Client: The target is a phage protein from Bifidobacterium.

Target sequence: MNAAETVAFLRCETTLSHGLRAAGQPTTLGSMRVLCAPGQYERATQAGRTVATSGYDLYLRGAPAFAVRIGDKAVIRDETLTVTHTPEEWRRGGRCVGVQYHVEREEDL

Starting binder: LSEEERKKPRPKEEVEKIFKDLLEEYKKYAKREGVEDPEREENIKKQLEEAAKLAPLTIDDIEFYADIVFHKNGVSLEVIDELLDEVLKLYQ

Predicted complex (target, then binder):
């Protein structure tokens, strides 16, 4: 595992421009210090389901200062990735002690 | 454990011992529940060894890295809590 790194999260809302849907300007949600590890996901293949690595799993210690949702962008290690799973909160006695985020490269979506 | 003890940085040797004790406690749990899996046990061992390289670590850090390693290997947070409670009572 590596030392903590900074990730920035962005949100792009859809807007209407000349009657057409278009991506709106990105809004910065904030930054966090996270542990960054290779992301794992299942990929269907001719041989059945396999576990493959794409993007990153990001681990925040403690409670998040802002909400992140599927579709948000994550900027880390000079890459822009997309949040593809609902963030998983780890709770002890009702206290959030950590959060796992799963982000994938856009080319893999 | 007191707040002071939880925030005390522990040297690599102590971190390695705590992680080894956690792995052994997990093995006892897996044997008791009939869910032994040598491949999972080896993955946990290697990942805990990698986390230990980040020593010195506080007890809070150790709990966080244990959460990451065991959870990634399919162990529920409830079980991880039990493992941590059993092992960390020895390091007060």
């Amino acid at each position: 595992m590596n030392a903590a790194e900074t990730v920035a999260f962005l949100r792009c809302e859809t807007t209407l421009s000349h009657g057409l849907r278009a991506a709106g300007q990105p809004t910065t949600l904030g930054s966090m210090r996270v542990l960054c590890a290779p992301g794992q996901y299942e990929r269907a293949t001719q041989a059945g389901r396999t576990v493959a690595t794409s993007g990153y799993d990001l681990y925040l210690r403690g409670a998040p200062a802002f909400a992140v949702r599927i579709g948000d962008k994550a900027v880390i290690r000079d890459e822009t990735l997309t949040v593809t799973h609902t963030p998983e909160e780890w709770r002890r006695g009702g206290r959030c002690v950590g959060v796992q985020y799963h982000v994938e490269r856009e080319e893999d979506l | 454990l007191s707040e002071e003890e939880r925030k005390k940085p522990r040297p690599k040797e102590e971190v390695e011992k705590i992680f080894k004790d956690l792995l052994e406690e997990y093995k006892k749990y897996a044997k008791r529940e009939g869910v032994e899996d040598p491949e999972r046990e080896e993955n946990i061992k290697k990942q805990l060894e990698e986390a230990a390289k980040l020593a010195p670590l506080t007890i809070d850090d150790i709990e966080f890295y244990a959460d990451i390693v065991f959870h990634k290997n399919g162990v529920s947070l409830e079980v991880i809590d039990e493992l941590l409670d059993e092992v960390l009572k020895l390091y007060q």

Consultant: All structures and binding effects here are computed, not measured.

Client: In the binder, Leu54 rests on the target's Met1, and Phe64 on its Tyr59, Leu60, Arg61 and Trp90. Would L54A/F64Y outcompete the starting design, our reference?

Consultant: No, it is predicted to lose badly, with no reliable bound arrangement. Trimming the leucine or putting a hydroxyl into a largely nonpolar contact could be responsible.

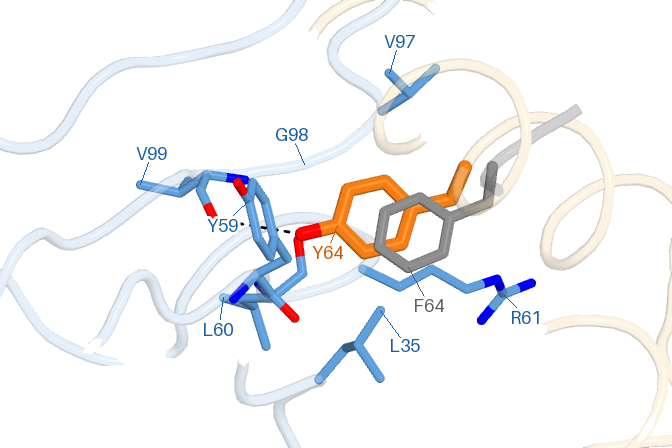
F64Y near the target's Tyr59, Leu60 and Arg61, with the old side chain gray, the new one orange and target residues blue. These views use one predicted model apiece and draw its polar contacts as dashes; the text counts only contacts that most of the models share.

Client: Binder Lys72 only grazes the target's Ala37 and Tyr59. Is binding lost with F64W/K72R?

Consultant: No, a large gain is predicted, and this becomes the reference. Trp64 keeps the phenylalanine's partners and adds the target's Gly98. Arg72 forms a salt bridge with target Asp57 and hydrogen bonds with Tyr59, Gln40 and the Pro38 backbone. The broader ring and arginine's multiple hydrogen-bond donors may both help.

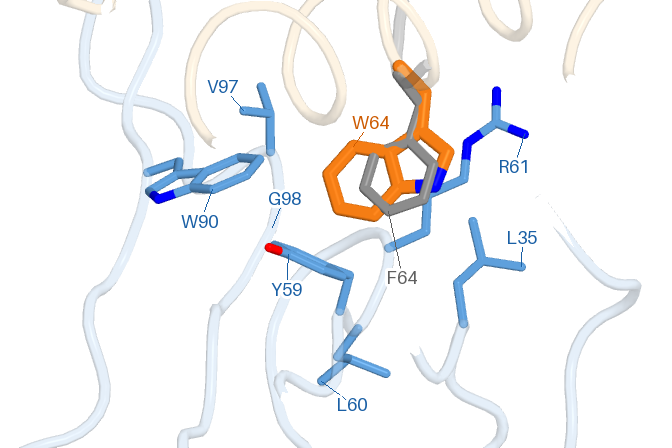
F64W beside the target's Tyr59, Trp90 and Gly98.

Client: Binder Asp67 touches the target's Trp90 and pairs with its Arg92, while Ile68 lies against Tyr59 and Trp90. Would D67S/I68F be worth keeping?

Consultant: No, predicted binding declines sharply. Ser67 loses the salt bridge, and Phe68 trades Trp90 for the target's Met1, Leu35 and Ala37. Binder Arg72 also loses its hydrogen bond to Tyr59, so the bulky ring may disturb its neighbors.

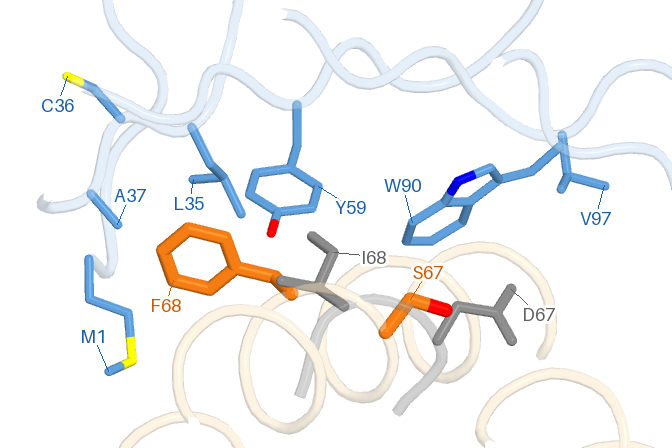
D67S/I68F among the target's Leu35, Tyr59 and Trp90.

Client: Binder Leu77 sits against the target's Trp90. True or false: L77F changes binding very little.

Consultant: True, by the prediction, so the reference stays. Phe77 also reaches the target's Arg91 and Arg92, but the extra contact brings no evident benefit here.

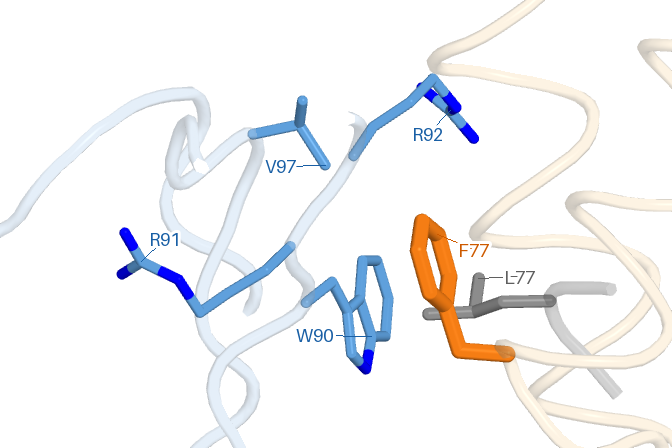
L77F beside the target's Trp90, Arg91 and Arg92.

Client: Binder Trp64 spans the target's Tyr59 to Arg61, Trp90 and Gly98, with Ile68 alongside. Does W64Y/I68V weaken the hold?

Consultant: Yes, the modelled hold is much weaker. Tyr64 gains the target's Leu35 and a hydrogen bond to the Tyr59 backbone, but leaves Trp90 and Gly98. Val68 keeps the isoleucine's partners and adds Met1. Two smaller side chains probably fill this surface less well.

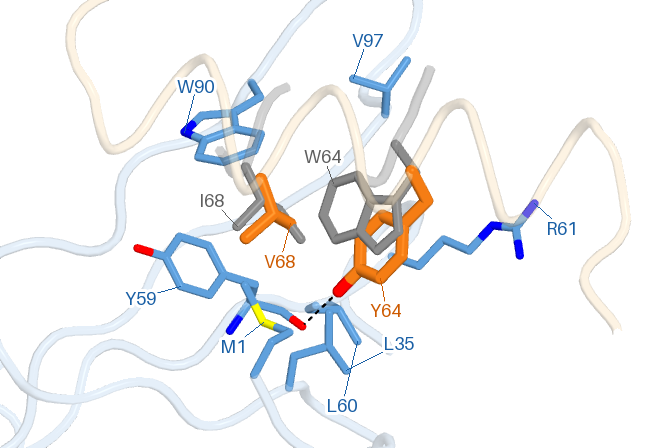
W64Y/I68V near the target's Leu35, Tyr59 and Trp90.

Client: Binder Asp67 and Ile68 both touch the target's Trp90. Would D67L/I68L outcompete the reference?

Consultant: Yes, plausibly it would, and it becomes the reference. Leu67 gives up the Arg92 salt bridge and lies on the target's Trp90 and Val97, while Leu68 keeps Tyr59 and Trp90. Removing a charge beside nonpolar groups may help, as may leucine's preference for helices.

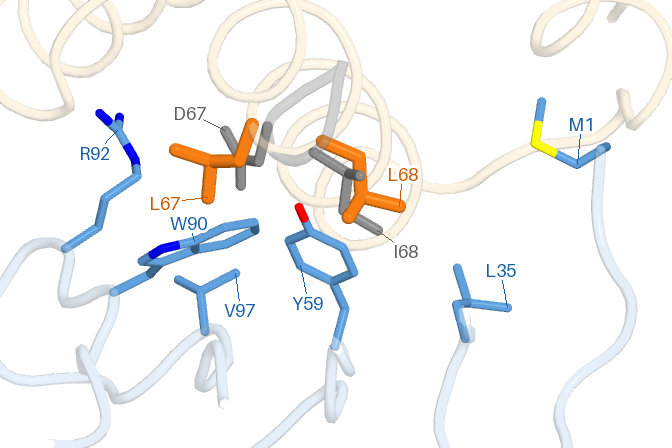
D67L/I68L against the target's Tyr59, Trp90 and Val97.

Client: Binder Ala51 brushes the target's Met1, and Leu84 rests on its Arg92. Is binding lost with A51F/L84I?

Consultant: No, it is predicted to be preserved, and the reference stands. Phe51 covers the target's Met1 and Asn2, and Ile84 stays on Arg92. Binder Leu54 and Tyr65 lose Met1, so contacts may simply be exchanged.

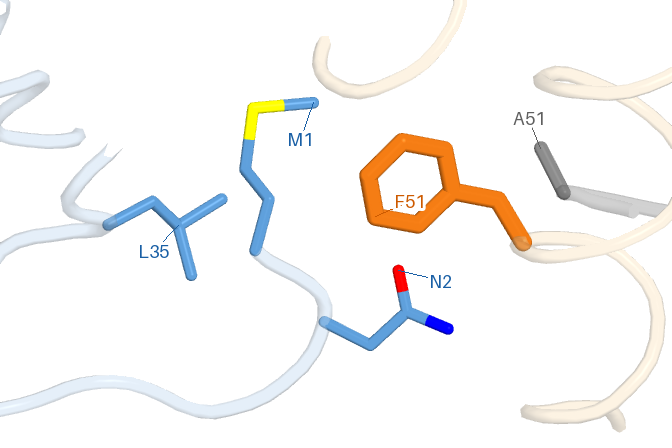
A51F near the target's Met1, Asn2 and Leu35.

Client: Binder Leu67 contacts the target's Trp90 and Val97. Would L67Q be worth adopting?

Consultant: Not especially; computed binding barely changes. Gln67 keeps Trp90 and drops Val97, suggesting that the Val97 contact is dispensable and a neutral polar side chain is acceptable.

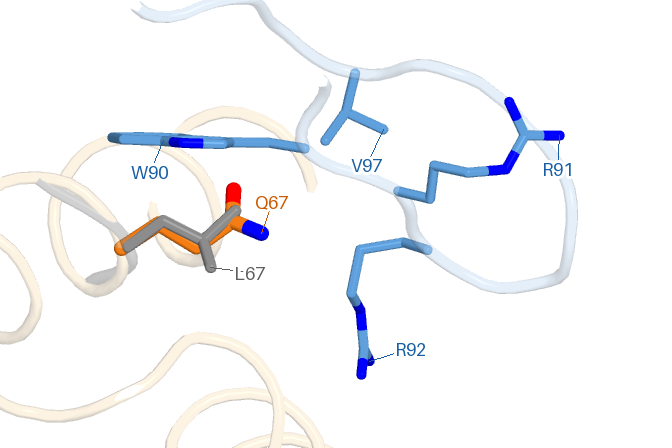
L67Q beside the target's Trp90 and Val97.

Client: Binder Trp64 now touches the target's Val97 alongside Tyr59 to Arg61 and Trp90, and Asp85 pairs with Arg92. True or false: W64E/D85Q makes little difference.

Consultant: False; predicted binding deteriorates severely, and no dependable complex emerges. A carboxylate probably cannot replace a large ring on this surface, though losing Asp85's charge may contribute.

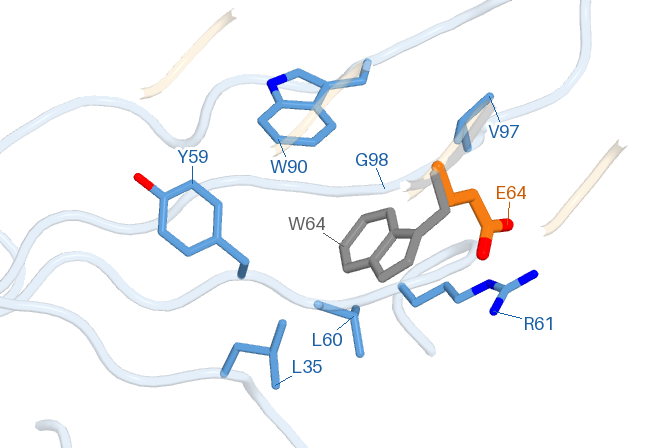
W64E laid onto the earlier design's pose, near the target's Tyr59, Arg61 and Trp90.

Client: Binder Glu63 pairs with the target's Arg92 and Arg95, and Leu77 touches its Glu88 and Trp90. Does E63M/L77K loosen the hold?

Consultant: Yes, greatly in the model. Met63 still touches Arg92 but forfeits both salt bridges. Lys77 gains one with Glu88 and keeps Trp90, while binder Leu68 loses Trp90. Either the missing acid or a charge beside that ring could be costly.

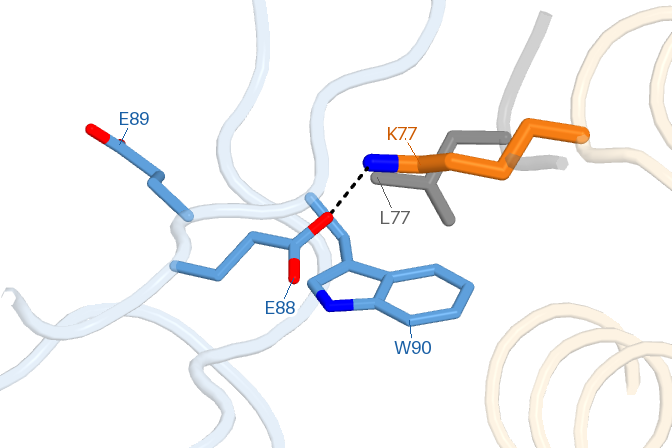
L77K near the target's Glu88 and Trp90.

Client: Binder Arg72 engages the target's Pro38, Gln40, Asp57 and Tyr59, and Leu67 its Trp90 and Val97. Would L67K/R72E beat the reference?

Consultant: No, it is expected to lose by a wide margin. Lys67 retains only Trp90, and Glu72 makes no lasting contact. Erasing arginine's network and placing an acid near Asp57 is a likely cause, although lysine near the target's Arg92 could also hurt.

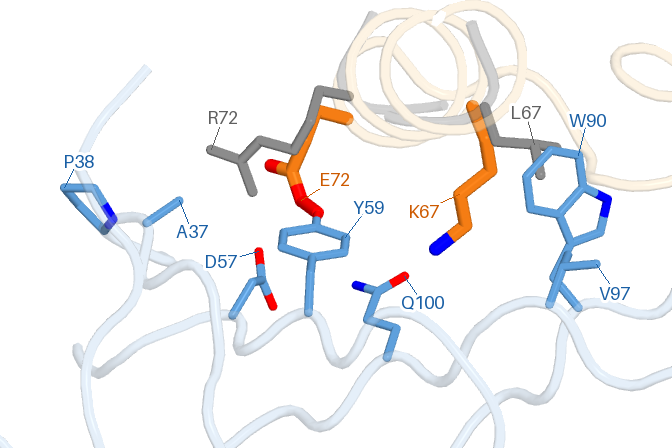
L67K/R72E with the target's Asp57, Tyr59 and Trp90.

Client: Binder Trp64 and Leu67 share the target's Trp90 and Val97. Is binding lost with W64F/L67D, which restores both starting residues?

Consultant: Yes, predicted binding falls steeply. Phe64 still touches the main partners and Asp67 regains the Arg92 salt bridge, but binder His71 loses Trp90. Arg72 is still present, so it apparently cannot make up for this pair.

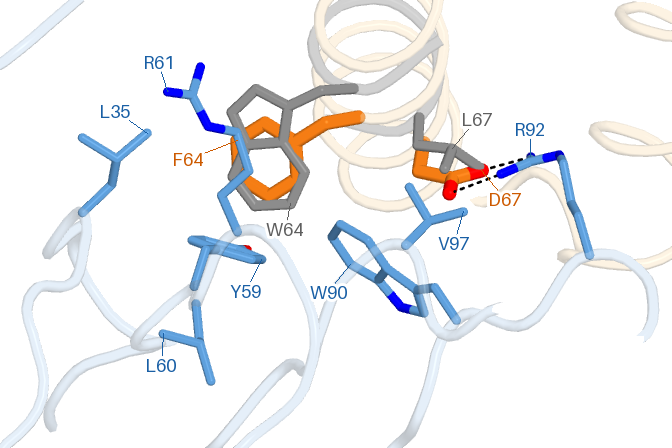
W64F/L67D among the target's Tyr59, Trp90 and Arg92.

Client: Binder Ala51 makes only glancing contact with the target's Met1. Is A51I worth keeping?

Consultant: Not especially; predicted binding is about level. Ile51 hardly reaches Met1 either, and binder Leu54 loses it. This position looks peripheral.

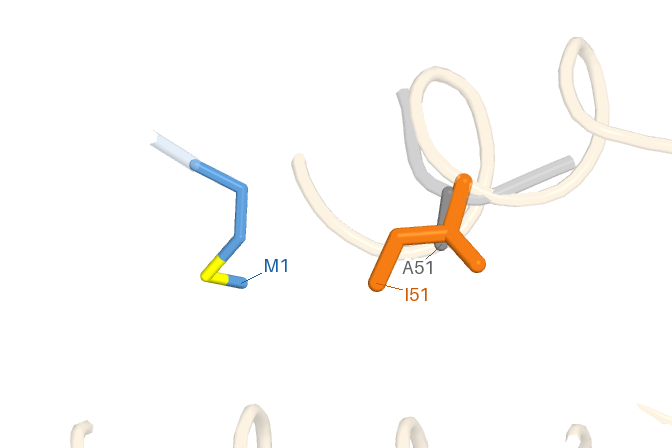
A51I near the target's Met1.

Client: Binder Asp61 forms a salt bridge with the target's Arg61. True or false: D61L has little effect on binding.

Consultant: True, as computed, and the reference stays. Leu61 lies along that arginine, and binder Trp64 gains the target's Leu35 and a hydrogen bond to the Leu60 backbone. These may offset the lost charge pair.

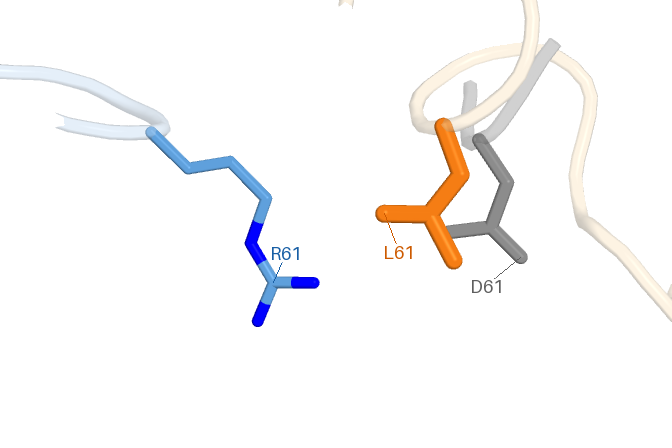
D61L beside the target's Arg61.

Client: Binder Leu67 touches the target's Trp90 and Val97, and Leu68 its Tyr59 and Trp90. Does L67F/L68I reduce the hold?

Consultant: No, the predicted hold is essentially unaffected, so the reference remains. Phe67 keeps Trp90 and Ile68 keeps Tyr59. One nonpolar contact from each seems sufficient.

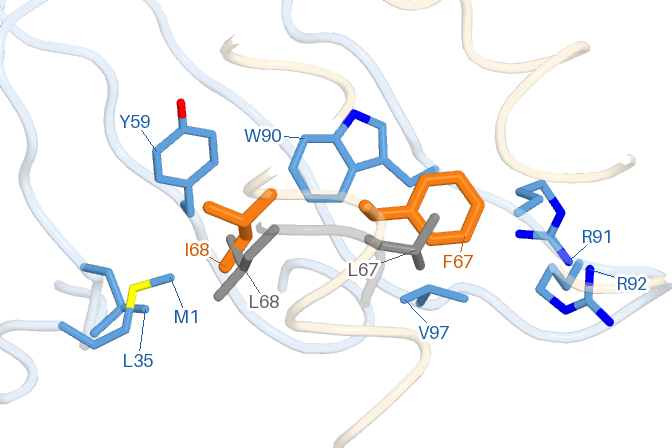
L67F/L68I near the target's Tyr59 and Trp90.

Client: Binder Leu77 currently rests on the target's Glu88 and Trp90. Would L77F outcompete this reference?

Consultant: Yes, plausibly it would, and it becomes the reference. Phe77 lies across the target's Trp90, Arg91 and Arg92, while binder Leu68 shifts from Trp90 to Leu35. The ring had the same partners when it made no difference, so its contacts alone don't explain the gain. It may depend on the leucines now at 67 and 68.

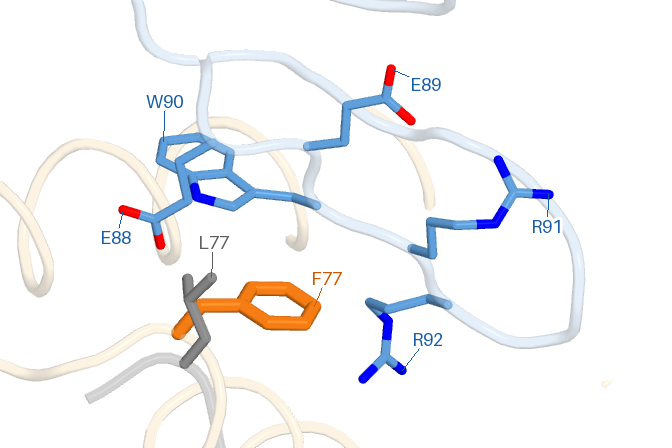
L77F against the target's Trp90, Arg91 and Arg92.

Client: Binder Leu68 touches the target's Leu35 and Tyr59, and His71 its Trp90 and Gln100. Is binding lost with L68A/H71S?

Consultant: Yes, a large decline is predicted. Ala68 scarcely reaches its partners, and Ser71 touches Tyr59 instead of its former ones. Binder Arg72 loses its bonds to the target's Pro38 and Asp57, so these bulkier neighbors may help position it.

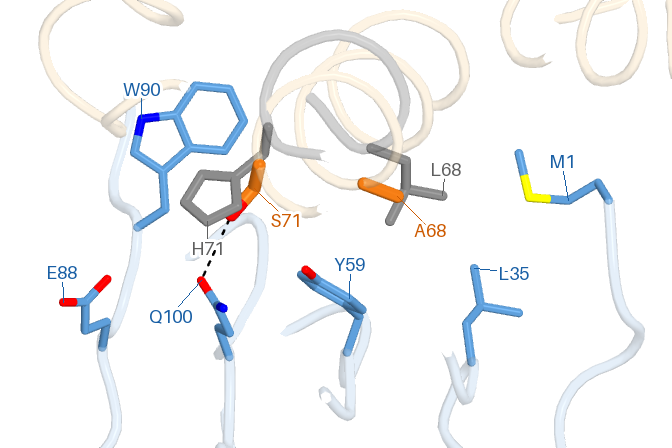
L68A/H71S among the target's Leu35, Tyr59, Trp90 and Gln100.

Client: Which design is best overall?

Consultant: The mutant carrying F64W/D67L/I68L/K72R/L77F, predicted to bind far better than the start, with a confidently modelled interface.

Final binder: LSEEERKKPRPKEEVEKIFKDLLEEYKKYAKREGVEDPEREENIKKQLEEAAKLAPLTIDDIEWYALLVFHRNGVSFEVIDELLDEVLKLYQ

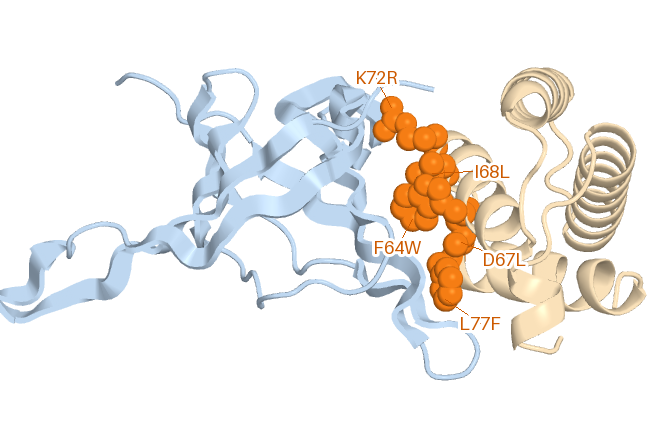
The final complex, with the target pale blue, the binder pale orange and side chains that differ from the start as orange spheres.

Client: What does this target want from a binder?

Consultant: The predictions favor the binder's fourth helix covering the target's Tyr59 and Trp90. They favor tryptophan at binder position 64, leucine or isoleucine at 68, and histidine retained at 71. Arginine at 72 suits the polar patch around the target's Asp57. Position 67 accepts leucine, glutamine or phenylalanine, all uncharged, and phenylalanine at 77 helps in the later background. Binder acids at 63, 81 and 85 complement the target's Arg92, whereas 51 and 61 look tolerant.

The predictions disfavor smaller residues at 64, shrinking 68 and 71 together, an acid at 72, and lysine at 67 or 77. These warnings all come from paired mutations, so individual blame remains an inference.